The target was a sugar-phosphate isomerase of the RpiB/LacA/LacB family, from Clostridia.

Target sequence: MKVLFVCTGNTCRSPMAEGLFNAQAKALGKDFKAKSAGVFAPEGFSASQEAIKVLKEDYNIDISNHKSKSLTRQDVEQADLILTMSNSHKRSILMQYPEYSHKVFTIKEFVGLDGEVEDPYGMPIDVYKKTAEELNGLISKVIQKISQER

Starting binder: DRLYRLLHRLYKAGYRRVEKLQRWLAENPNGSKRKRRRVRRALKRAKKRTYRILKAIDAYIAAQ

The two are predicted to dock like this:
């Protein structure tokens, strides 16, 4: 099971989601793997320092080697499930790749919730902590759901 | 698209500026109090500007 997390720049929300997902899946012994990309990402940027710090300190997850990348057709084709942080990310993917609409959701809608995961960029580290907590809880629900689906 | 390339350039420059200022503060914890304050103010401005660029990018994506 290959999951693709998508945000704008692939420096905050989606690298944190990737790290949290892979850590939870590994801890549960699941053969699930996540990657991440951005709909408007420069290539080769590190995750934001706040995101790196929060994941290391609060979750013991190291994303310091993350390099931002733009979403490609190959990424979309290879993913079994695509989870976006916002409705605009979802719309952007569906406009470019309408044939893959069946596997594209916002992360919140996938787990039966309303709303979006807000961009913490430019905010104090406490906002990044709240975003990581939100993502970690959503990811637990994602793993539960995909574990029940055959 | 000229707007895509402009926004991409602005975001890249803004992101790099923020990282440079954050690195300076991390490498100079015992630096001059006046200089550290000046760098923290520059960092706050750089984050605000880059945030505004990100909002413009979000609007660009939504308009596609």
């Amino acid at each position: 099971m290959k999951v693709l997390f998508v945000c704008t720049g692939n420096t905050c929300r989606s690298p944190m989601a990737e790290g949290l997902f892979n850590a939870q899946a590994k801890a549960l012994g699941k053969d699930f793997k996540a990657k991440s990309a951005g709909v408007f990402a420069p290539e080769g940027f590190s995750a934001s320092q706040e995101a790196i710090k929060v994941l290391k300190e609060d979750y013991n997850i190291d994303i310091s080697n993350h390099k931002s990348k733009s979403l490609t057709r190959q990424d979309v084709e290879q993913a079994d499930l695509i989870l976006t942080m916002s409705n605009s990310h979802k719309r952007s993917i569906l406009m470019q790749y309408p044939e893959y609409s069946h596997k594209v959701f916002t992360i919140k809608e996938f787990v039966g919730l309303d709303g979006e995961v807000e961009d913490p960029y430019g905010m104090p580290i406490d906002v990044y902590k709240k975003t990581a907590e939100e993502l970690n809880g959503l990811i637990s629900k994602v793993i539960q759901k995909i574990s029940q689906e055959r | 698209d000229r707007l895509y390339r402009l926004l991409h350039r602005l975001y890249k420059a803004g992101y790099r500026r923020v990282e440079k200022l954050q690195r300076w503060l991390a490498e100079n914890p015992n630096g001059s109090k006046r200089k550290r304050r000046r760098v923290r103010r520059a960092l706050k401005r750089a984050k605000k500007r880059t945030y505004r660029i990100l909002k413009a990018i979000d609007a660009y994506i939504a308009a596609q």

All structures and effects on binding described here came from a structure prediction model, and none was measured in a laboratory.

The first mutant, Y11F in the binder's first helix, ranked about the same as the starting design, which remained the baseline. Tyr11 had rested against the target's Pro42, and phenylalanine kept that contact while also reaching Gly9. Binder His8 exchanged its packing on Pro42 for a hydrogen bond to the backbone of target Ala41. The tyrosine hydroxyl appeared dispensable.

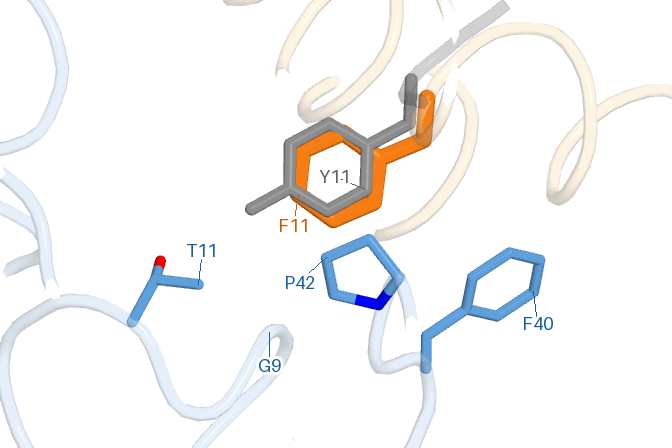
Y11F is shown with the old side chain in gray, the new one in orange, and target Gly9, Thr11, Phe40 and Pro42 in blue. Dashes in these pictures mark polar contacts in a single prediction; the text counts only contacts that most of the models share.

L54Y, in the second helix, was predicted to be very harmful. Leu54 had packed against target Tyr121, and with tyrosine in its place the binder could not be positioned with confidence. The larger, stiffer ring may not have fitted the space that leucine occupied.

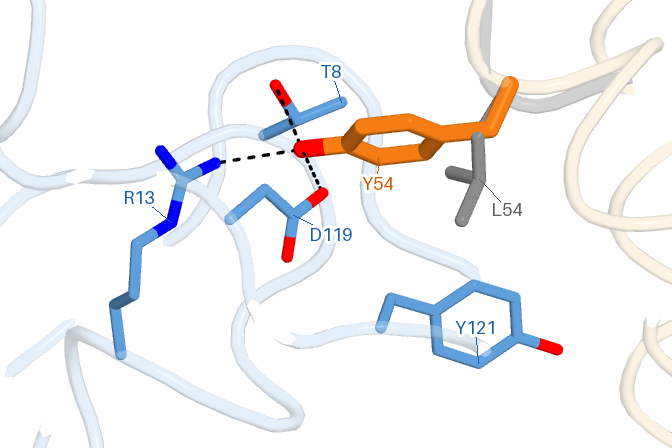
L54Y is shown beside target Thr8, Arg13, Asp119 and Tyr121.

Predicted affinity decreased sharply with I57E, also in the second helix. Ile57 had been part of a group of binder side chains around target Phe40, whereas the glutamate mutant gave no reliable binding arrangement. A carboxylate pressed against that ring would probably lose water without gaining a polar partner.

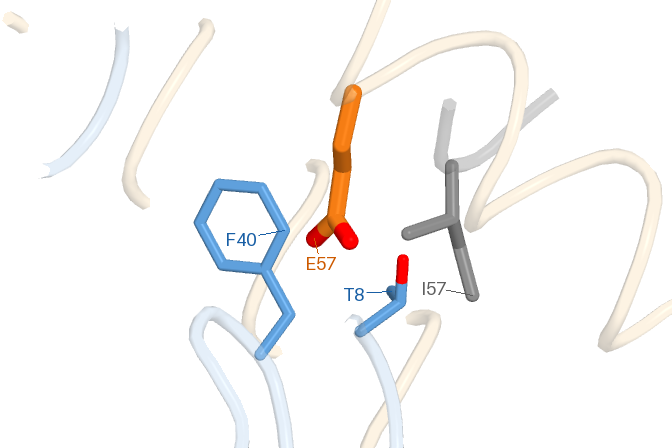
I57E is shown with target Thr8 and Phe40.

The first-helix mutant Y15R ranked worse. Tyr15 had lain against target Thr11, Phe45 and Tyr121 and hydrogen-bonded to the backbone of Ser46 and Ser48. Arginine kept those packing partners and the Ser46 bond, but bonded to Thr11 in place of Ser48. Elsewhere, binder Glu19 met Phe45, and binder Gln22 lost its hydrogen bond to target Glu50. A flexible, charged chain seemed a poor replacement for a ring between the target's aromatic residues.

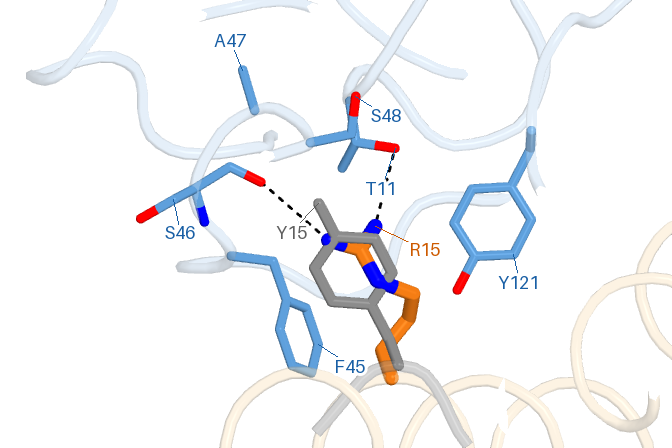
Y15R is shown among target Thr11, Phe45, Ser46, Ala47, Ser48 and Tyr121.

Y11G ranked far worse than the baseline. It removed the side chain that had covered target Pro42, and the model no longer settled on a convincing complex. Both the lost packing and glycine's tendency to destabilize helices could have contributed.

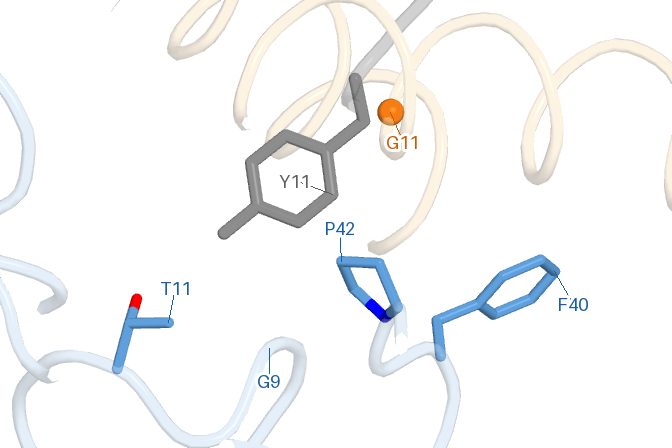
Y11G is shown near target Gly9, Thr11, Phe40 and Pro42.

Near the end of the second helix, Y60R caused a large decrease in predicted affinity. Tyr60 had leaned on target Phe40, but arginine found no lasting partner, and the neighboring binder Ile61 also came away from that ring. Among other shifts, binder Asp58 approached the like-charged target Asp119, and binder Gln22 lost its bond to target Glu50. As with I57E, disturbing the nonpolar cover of Phe40 was a likely cause.

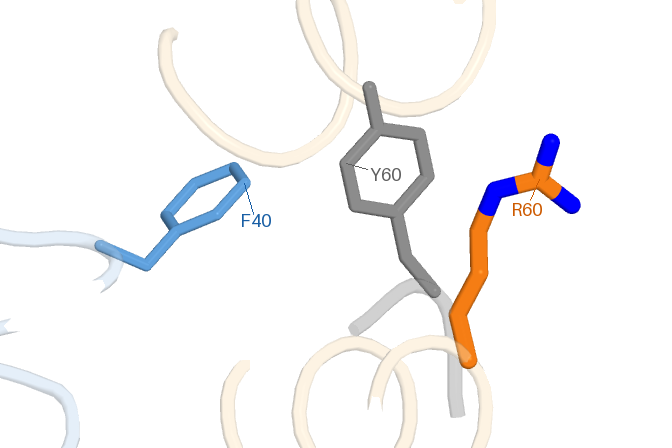
Y60R is shown with target Phe40.

R16W, in the first helix, was predicted to be harmful. Arg16 had packed against target Phe45, while tryptophan made no consistent contact with the target, and the bond from binder Gln22 to target Glu50 again disappeared. The bulky indole perhaps could not lie against Phe45 from this position.

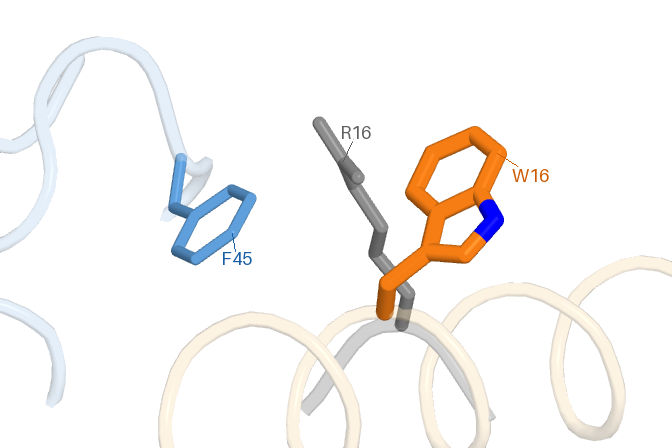
R16W is shown with target Phe45.

Y11L ranked far better and became the baseline. Leucine touched target Pro42 as tyrosine had, so the contact changes lay elsewhere. Binder Tyr15 gained packing on Pro42 and a hydrogen bond to target Thr11, giving up its bonds to the backbone of Ser46 and Ser48, while binder Glu19 took over the Ser46 backbone. A smaller aliphatic side chain may have let the helix seat more favorably. The bond between binder Gln22 and target Glu50 was lost here too, which made it a weak explanation for the earlier declines.

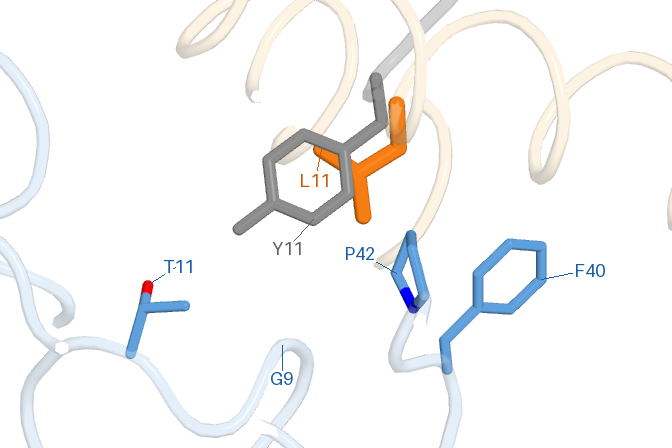
Y11L is shown near target Gly9, Thr11, Phe40 and Pro42.

On this baseline, L11V left predicted affinity essentially unchanged, and leucine was kept. Valine still reached target Pro42, although binder Tyr15 lost its hydrogen bond to target Thr11. This suggested that a compact nonpolar side chain at position 11 mattered more than that bond.

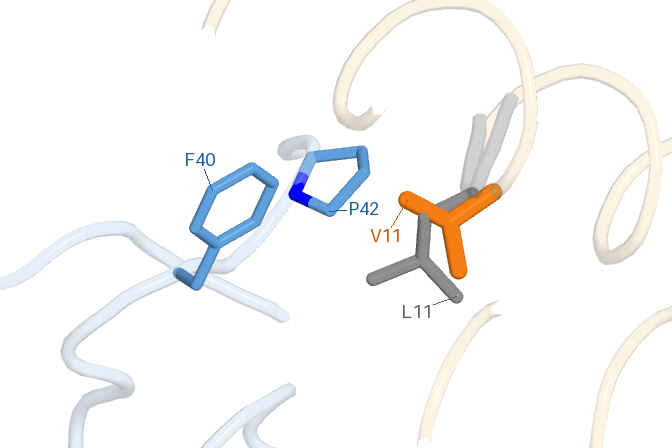
L11V is shown beside target Phe40 and Pro42.

Y4W, near the start of the first helix, was predicted to be harmless but brought no gain and was not adopted. Tyrosine and tryptophan both rested on target Phe40, and the larger ring found no additional partner.

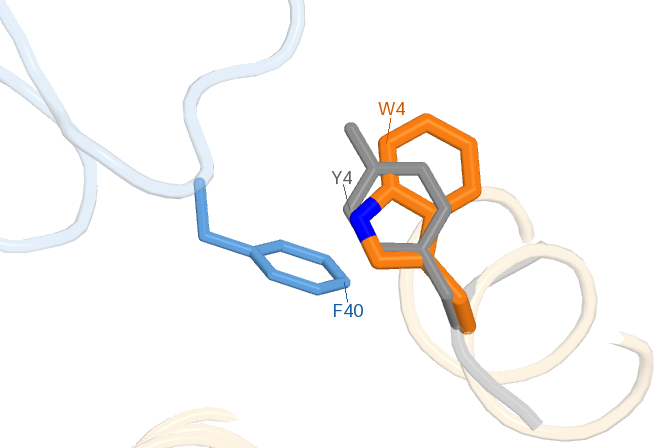
Y4W is shown with target Phe40.

Predicted affinity increased with Y51R in the second helix, and this substitution joined Y11L in the baseline. Tyr51 had touched only target Tyr121. Arginine extended along Tyr121, Gly122 and Met123 and hydrogen-bonded to the backbone of Asp119 and Tyr121. It probably suited this target loop because its long stem could pack while its guanidinium group donated hydrogen bonds to backbone carbonyls.

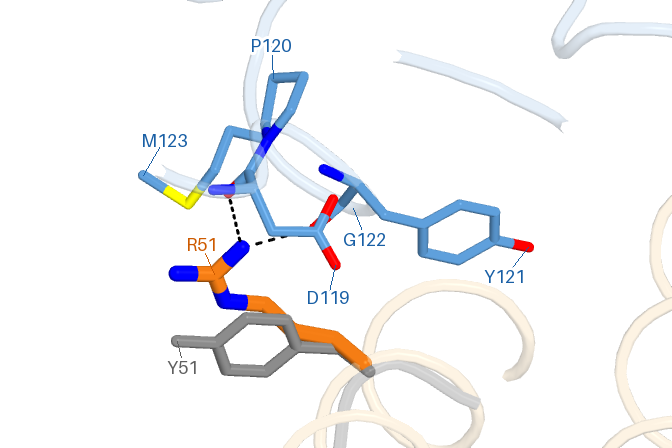
Y51R is shown along target Asp119, Pro120, Tyr121, Gly122 and Met123.

R16I ranked level with the new baseline, so Arg16 stayed. Isoleucine preserved the contact with target Phe45 that tryptophan had lost. Position 16 therefore seemed to need a suitably shaped aliphatic surface more than a positive charge.

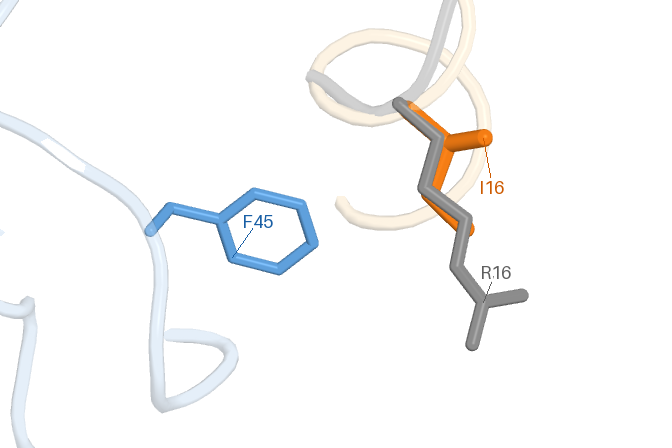
R16I is shown with target Phe45.

The first-helix substitution H8K made little difference to predicted affinity and was not carried forward. Lysine lay against target Phe40 and Pro42 just as histidine had, its methylene groups presumably standing in for the ring.

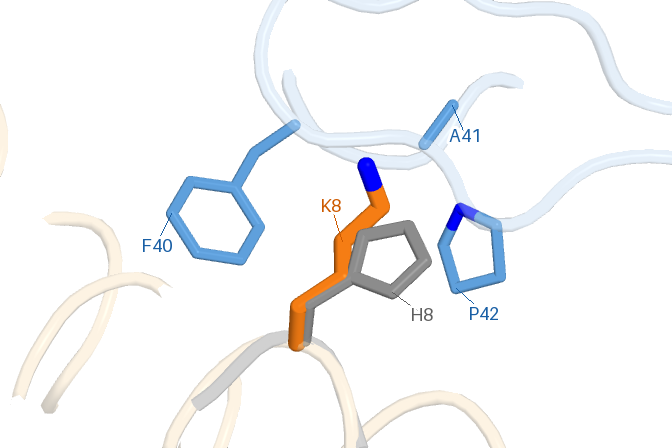
H8K is shown beside target Phe40, Ala41 and Pro42.

Y15W was predicted to be neutral, and the baseline kept tyrosine. In this background Tyr15 packed against target Thr11, Pro42, Phe45 and Tyr121 without a hydrogen bond. Tryptophan retained these partners and added Gly9, suggesting that either aromatic side chain filled the site adequately.

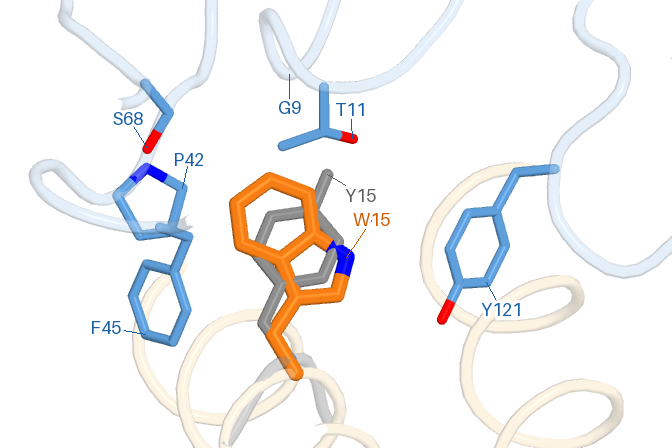
Y15W is shown among target Gly9, Thr11, Pro42, Phe45, Ser68 and Tyr121.

At the same position, Y15P ranked far worse. Proline held on to target Phe45 but lost Thr11, Pro42 and Tyr121. Besides leaving much of the site empty, it may have distorted the first helix, since proline lacks the backbone amide hydrogen that helices use.

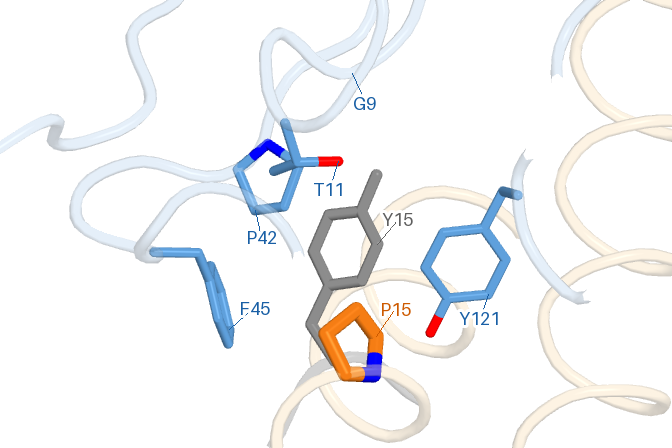
Y15P is shown among target Gly9, Thr11, Pro42, Phe45 and Tyr121.

With L11R, predicted affinity decreased steeply. Arginine kept leucine's contact with target Pro42 and added a hydrogen bond to the backbone of Phe40, so the contacts alone did not explain the result. A long, charged side chain was plausibly costly in a site that had favored leucine and valine.

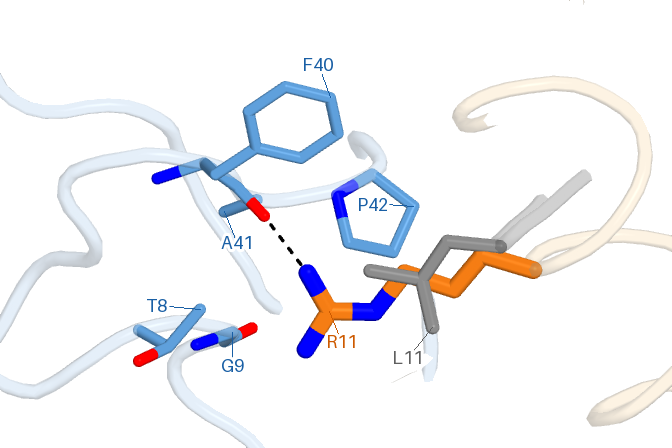
L11R is shown near target Thr8, Gly9, Phe40, Ala41 and Pro42.

The best design overall carried Y11L and Y51R. It ranked far better than the starting binder, and its interface was predicted with confidence.

Final binder: DRLYRLLHRLLKAGYRRVEKLQRWLAENPNGSKRKRRRVRRALKRAKKRTRRILKAIDAYIAAQ

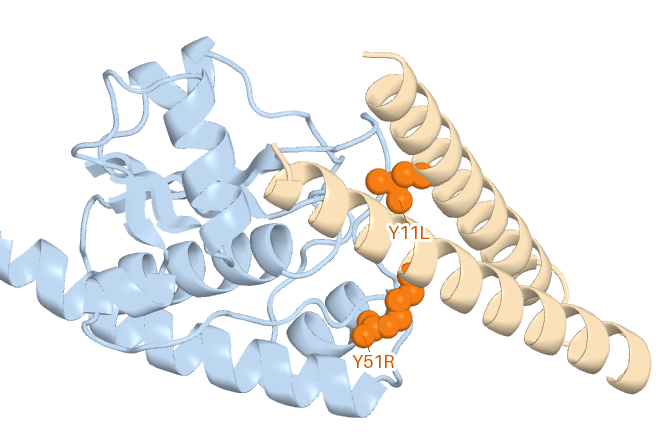
The whole final complex is shown with the target in pale blue, the binder in pale orange, and the substituted side chains Leu11 and Arg51 as orange spheres.

Taken together, the predictions favored a binder whose two helices covered the nonpolar side chains of the target's loops. Target Phe40 was surrounded by binder Tyr4, Leu7, His8, Ile57, Tyr60 and Ile61. This group accepted tryptophan at position 4 and lysine at 8, but appeared to need nonpolar or aromatic packing at 57 and 60. Against target Pro42, binder position 11 ranked best with leucine or valine, well ahead of the aromatic residues tried. Position 15 favored tyrosine or tryptophan, spanning target Thr11, Pro42, Phe45 and Tyr121, while arginine or isoleucine at 16 served against Phe45. Along the target loop from Asp119 to Met123, the preference was for leucine at binder position 54 and an arginine at 51 that could bond to the backbone.

The predictions disfavored the charged substitutions tried at binder positions 11, 15, 57 and 60, bulky rings at 16 and 54, glycine at 11 and proline at 15. The salt bridge from binder Lys47 to target Glu50 was never varied, nor was binder Asp58, which bonded to target Thr8 but sat near the like-charged Asp119, so their value remained open.